# Fitting an antibody to the acidic face of a DUF1858 domain

A surface crowded with carboxylates is awkward to bind. Each one that gets covered loses water and needs a charged or polar partner in return. The site on this target, a bacterial DUF1858 domain-containing protein, mixed such acids with a tryptophan and a lysine, so it posed a problem of shape as well as charge.

Target sequence: MSAQITLDTQIEDLVKNYPEAVGFLTRHGIRCIRCGEPLWCSLGELLDQDGVDDPHQLVTELNDFLKRK

Starting antibody Fv: VH: QVQLQQSGAEVKKPGSSVKVSCKASGGSSDDLKISWVRQAPGQGLEWMGGIISSLGLTNYAQKFQGRVTITADESTSTAYMELSSLRSEDTAVYYCAQKESSSSGLAYWGKGTLVTVSS VL: SYVLTQPPSASGTPGQRVAISCSGSNSNIGRRYVHWYQQLPGAAPKLLIYSNNKRPSGVPDRFSGSNSGTSASLAISRLQSEDEADYYCAALDSSLNALVFGGGTKVTVL

All structures and binding effects here were computed rather than measured, and may be mistaken. Numbering runs sequentially along each chain instead of following an antibody scheme, and antibody residues are marked heavy or light.

## The target's tryptophan and nearby acids

The first mutant combined S to R at heavy position 101 with L to Y at light position 92, and it badly underperformed the starting design in silico. Heavy S101 had only grazed target D8, T9, Q10 and D13, while light L92 had rested against target W40 and C41. The mutant could not be placed reliably on the target. Both new side chains were larger, so crowding was plausible, but neither could be singled out.

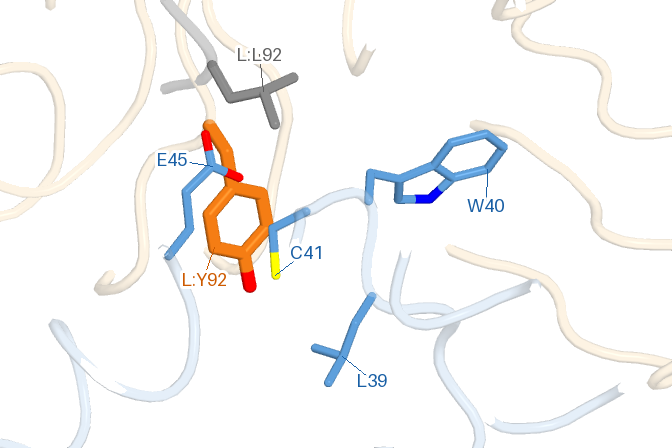
L to Y at light position 92 near target L39, W40, C41 and E45, with the old side chain gray, the new one orange and target residues blue. The close-ups each come from a single predicted structure, whose polar contacts are dashed; the discussion ignores those that don't recur across predictions.

Next came K to S at heavy position 99, S to G at heavy position 104 and R to G at light position 31, together expected to hurt severely. Heavy K99 had hydrogen-bonded to target Q10 and formed a salt bridge with E12, whereas the other two residues made only glancing contact. No dependable pose emerged. Leaving target E12 short of a partner was a likely cause, though the glycines might also have loosened their loops.

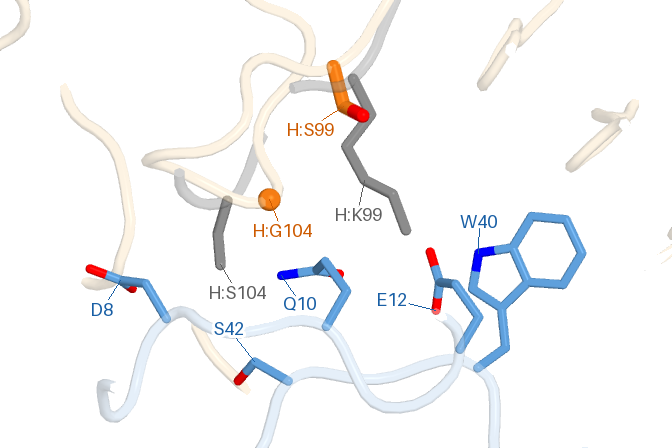
K to S at heavy position 99 and S to G at heavy position 104, overlaid on the earlier pose near target D8, Q10, E12, W40 and S42.

On its own, I to R at heavy position 52 underperformed by a wide margin in silico. The isoleucine had lain against target E12 and W40, and the arginine mutant had no trustworthy pose. A positive charge beside a glutamate looks attractive, but a compact hydrophobic fit against the tryptophan apparently mattered more.

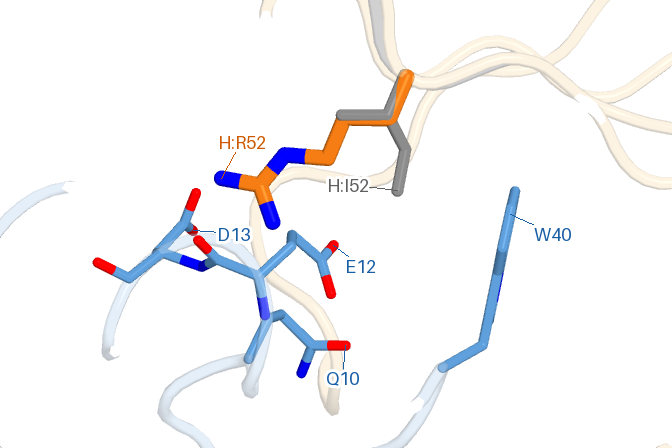
I to R at heavy position 52, overlaid on the earlier pose with target Q10, E12, D13 and W40.

Three heavy chain substitutions followed: D to S at position 31, K to R at position 33 and S to R at position 102. The set was expected to hurt greatly. Heavy D31 had sat near the like charge of target D13, heavy K33 had formed salt bridges with target E12 and D13, and heavy S102 had skimmed target D8. Any relief from repulsion was evidently outweighed, although the uncertain structure could not show how.

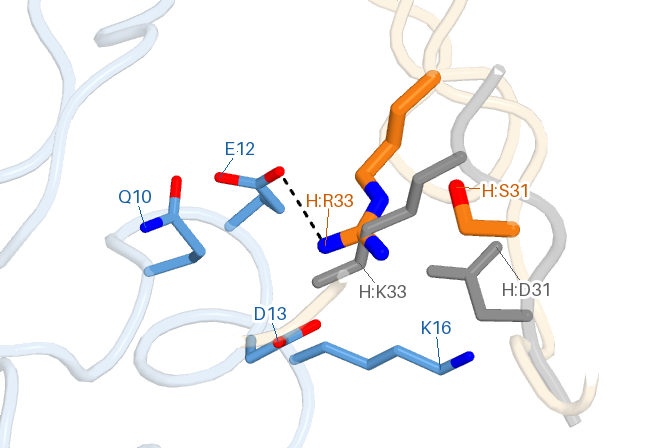
K to R at heavy position 33 and D to S at heavy position 31, beside target Q10, E12, D13 and K16.

## Around target K16, E12 and D8

Changing D to S at heavy position 30 left predicted binding about the same, so the starting antibody remained the best design so far. The aspartate had made a salt bridge with target K16, and the serine kept no lasting contact. That ion pair probably contributed little, as often happens when water competes for the charges.

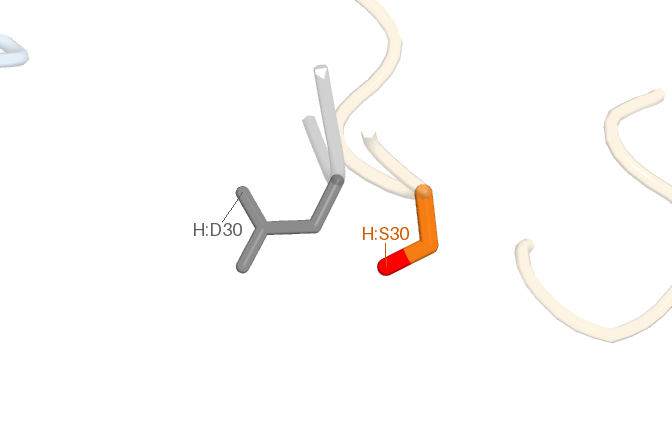
D to S at heavy position 30, with the old binder overlaid on the new pose and no target residue near enough to draw.

I to R at heavy position 52 returned alongside Y to W at light position 50, and the pair underperformed in silico. Light Y50, a framework residue, had only brushed target D8. The mutant's placement was unclear, but the earlier single substitution suggested that losing the isoleucine against target E12 and W40 was enough to explain a decline.

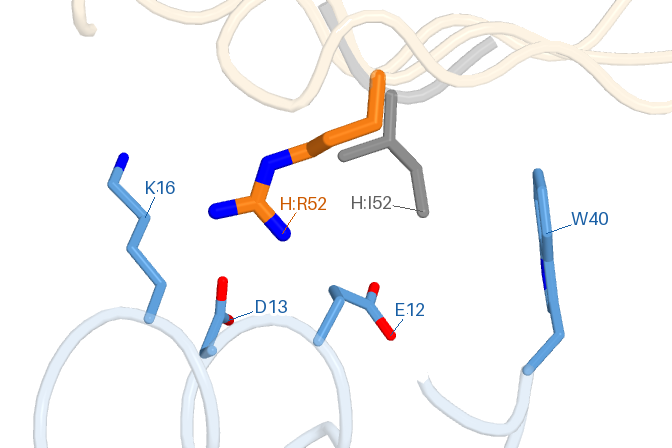
I to R at heavy position 52, superimposed on the earlier pose beside target E12, D13, K16 and W40.

Pairing S to T at heavy position 54 with K to D at light position 54 was also expected to hurt. The serine had hydrogen-bonded to target K16, and the lysine had formed a salt bridge with target D8. No convincing complex resulted. The charge reversal probably turned attraction into repulsion, though threonine's extra methyl group could have contributed.

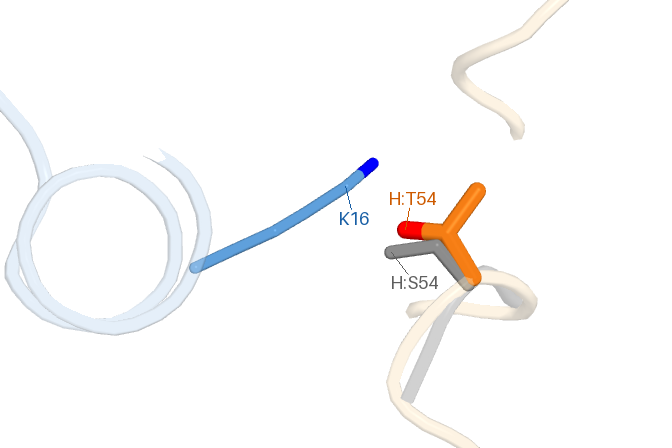
S to T at heavy position 54, overlaid on the earlier pose next to target K16.

A mutant carrying D to K at heavy position 30, K to R at heavy position 33 and S to G at heavy position 104 underperformed sharply in silico. It put a positive charge where target K16 had found an acid, and altered the partner of target E12 and D13. Either might have mattered more than the faint contacts of heavy S104, but there was no credible pose to check.

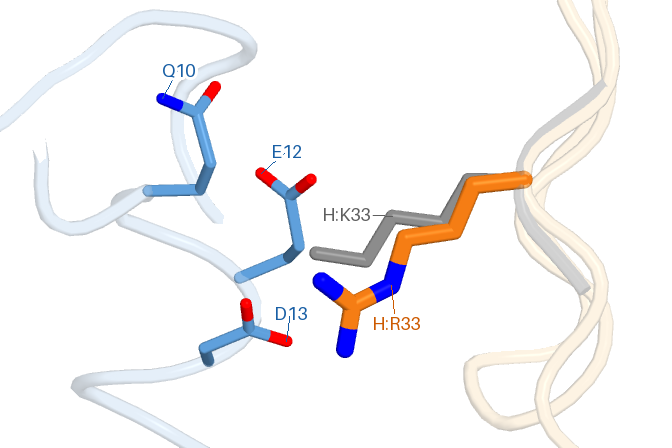
K to R at heavy position 33, overlaid on the earlier pose with target Q10, E12 and D13.

K to R at heavy position 33 then appeared with Y to S at light position 33, a combination expected to hurt badly. The tyrosine had covered target G44 and E45, with a backbone hydrogen bond to E45, and serine offered much less surface. The new contacts could not be resolved. Every mutant with heavy R33 had fared poorly, hinting that its broad guanidinium group fitted less well than lysine's amine, but it was never tested alone.

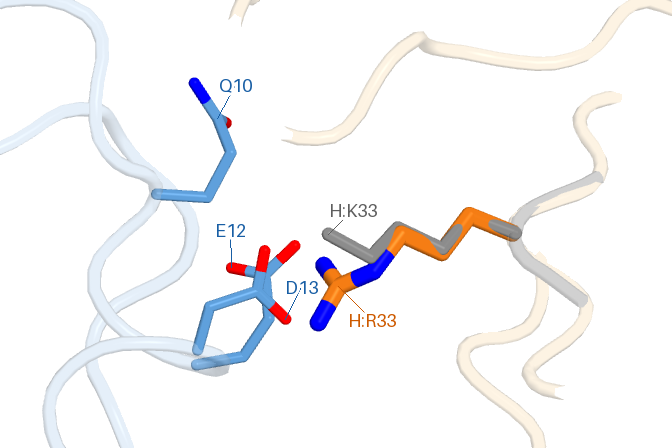
Target Q10, E12 and D13 around K to R at heavy position 33, superimposed on the earlier pose.

Lengthening D to E at heavy position 31 was roughly neutral in silico and was not kept. The glutamate reached target K16 to make a salt bridge but, like the aspartate, stayed close to target D13. Lingering repulsion or the cost of ordering a longer side chain may have limited the gain.

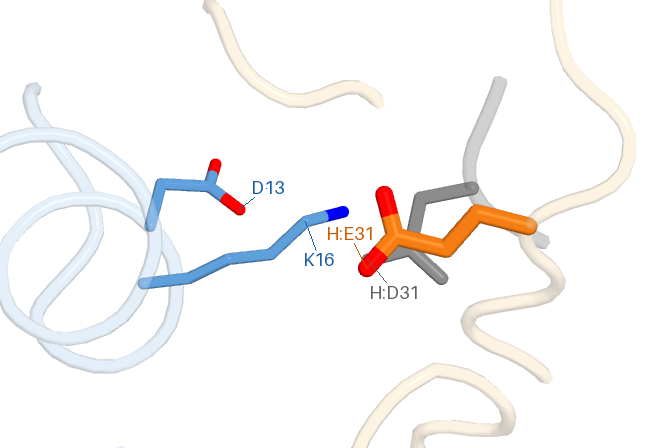
D to E at heavy position 31, with target D13 and K16.

## The second heavy chain loop

With S to L at heavy position 54 as its only substitution, the next mutant underperformed in silico. Leucine lacks the hydroxyl available for the serine's hydrogen bond to target K16. Although the pose was uncertain, this result and the earlier threonine mutant were both consistent with a preference for a small polar side chain.

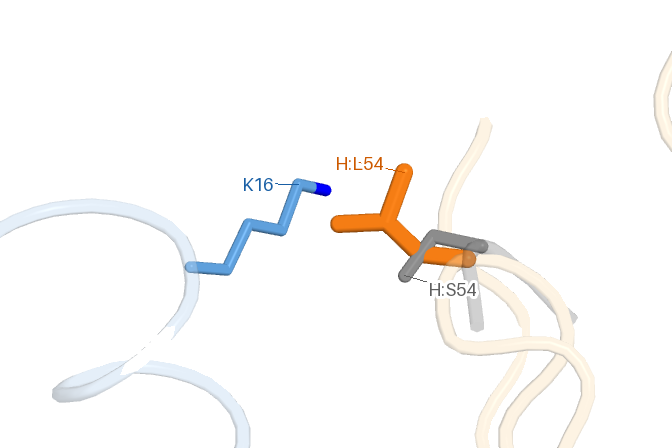
S to L at heavy position 54, overlaid on the earlier pose near target K16.

I to M at heavy position 52, G to L at light position 30 and Y to V at light position 33 were jointly expected to hurt. The original residues had respectively pressed against target E12 and W40, grazed D48, and covered G44 and E45. No reliable arrangement was found for their replacements. All three were hydrophobic, suggesting that greasiness alone could not stand in for shape.

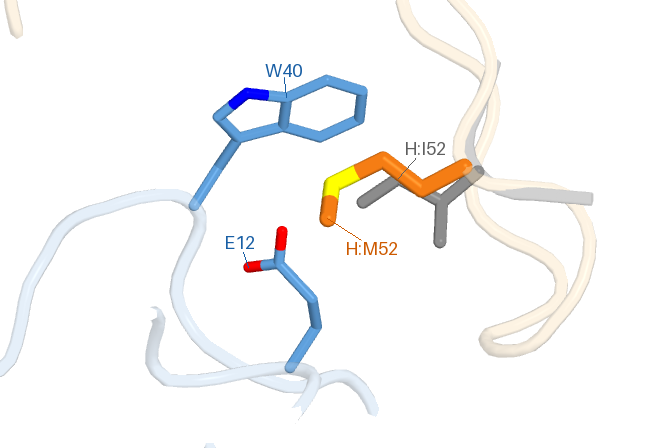
I to M at heavy position 52, overlaid on the earlier pose with target E12 and W40.

Another mutant changed L to I at heavy position 57, N to R at heavy position 59 and S to Y at heavy position 103. It outperformed the starting antibody in silico and became the best design so far.

Heavy N59 had leaned on target W40, whereas the arginine lay along target E37 and hydrogen-bonded to its backbone. Heavy I57 lost the leucine's steady contact with target E37 and W40, and heavy Y103 merely brushed target Q10. Elsewhere, heavy L55 gained contact with target V15 and K16, while light S51 lost its hydrogen bond to target D8 and light L92 left target C41. The arginine's reach toward an acidic loop offered a plausible explanation, but the credit belonged to the three substitutions together.

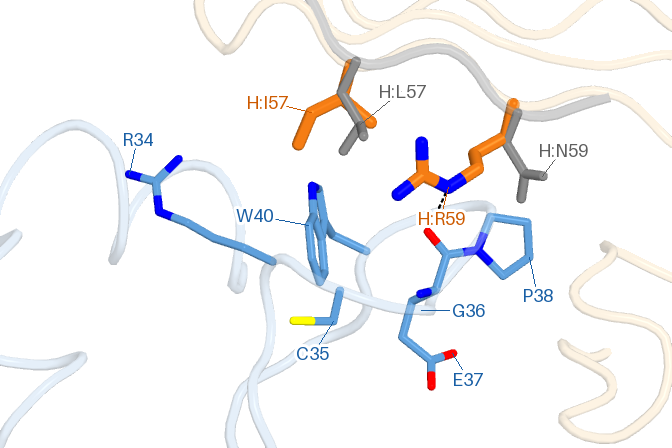
N to R at heavy position 59 and L to I at heavy position 57 near target R34, E37, P38 and W40, with the old binder overlaid on the new pose.

## The light chain loops

Added to that design, A to W at light position 98 was expected to help, and it was carried forward. The alanine had scarcely reached target P38, and the tryptophan made no persistent target contact. Instead, the pose shifted. Heavy I57 settled against target E37 and P38, and heavy R59 gained a salt bridge with target E37, while some heavy chain contacts with target E12, D13 and V15 were lost. The benefit therefore seemed indirect, perhaps arising from the large ring repositioning neighbouring loops.

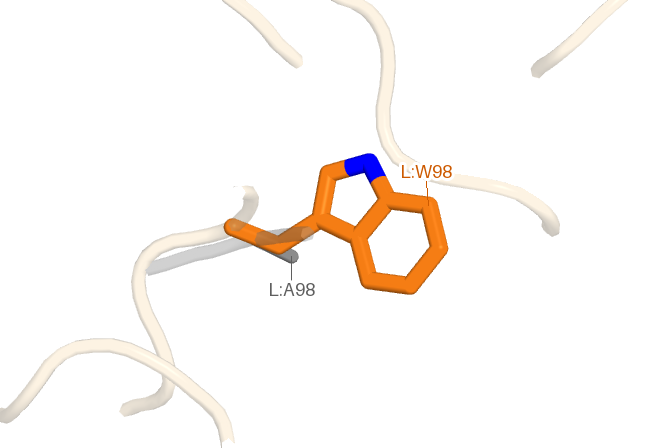
A to W at light position 98, with the old binder overlaid on the new pose and no target residue close enough to show.

S to G at heavy position 104 with R to T at light position 31 outperformed the best design so far in silico, and both substitutions were kept. The glycine skimmed target Q10 as the serine had, and the threonine rested on target D48 as the arginine had. These contacts did not explain the improvement.

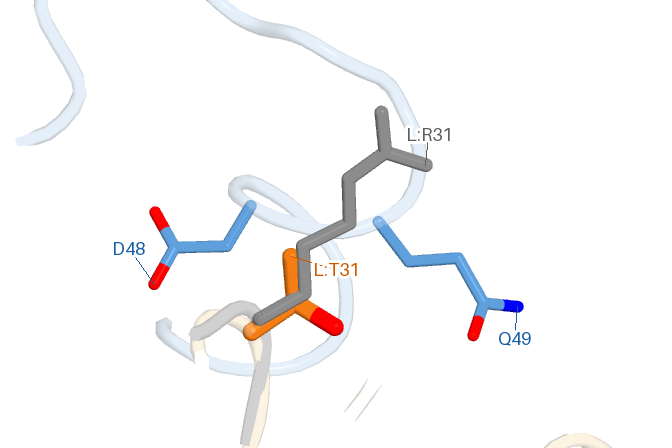
R to T at light position 31, beside target D48 and Q49.

## The whole interface

That mutant was the best overall, far outperforming the start in silico with a confidently modelled interface. It carried heavy I57, R59, Y103 and G104, plus light T31 and W98.

Final sequence: VH: QVQLQQSGAEVKKPGSSVKVSCKASGGSSDDLKISWVRQAPGQGLEWMGGIISSLGITRYAQKFQGRVTITADESTSTAYMELSSLRSEDTAVYYCAQKESSYGGLAYWGKGTLVTVSS VL: SYVLTQPPSASGTPGQRVAISCSGSNSNIGTRYVHWYQQLPGAAPKLLIYSNNKRPSGVPDRFSGSNSGTSASLAISRLQSEDEADYYCAALDSSLNWLVFGGGTKVTVL

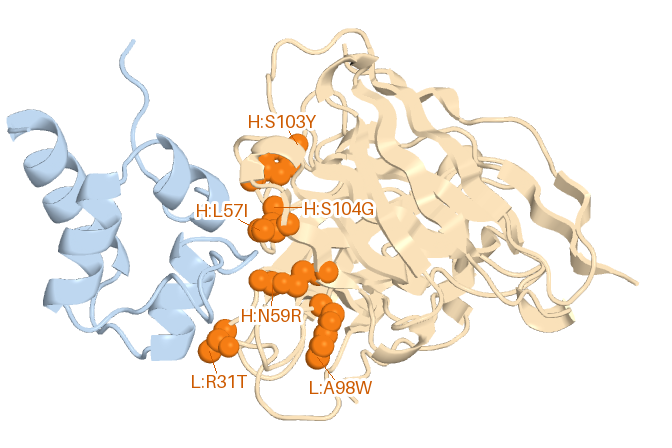
The final complex, with the target pale blue, the antibody pale orange and side chains that differ from the start shown as orange spheres.

The predictions favored positive charge in specific places: heavy K33 at target E12 and D13, heavy K99 at target Q10 and E12, heavy R59 at target E37, and light K54 at target D8. They paired this with branched hydrophobic residues, heavy I52 and I57 against target W40 and light L92 against target C41. Light Y33 supplied an aromatic surface over target G44 and E45, and a small polar heavy S54 suited target K16. Bulk at light position 98 was favored even without direct contact, while salt bridges from heavy positions 30 and 31 made little predicted difference.

The clearest things to avoid were arginine at heavy position 52 and leucine at heavy position 54. Combined mutants also cautioned, less directly, against replacing the interface lysines, shrinking light Y33 or enlarging light L92. Even on this acidic surface, the predictions favored preserving close packing over simply adding positive charge.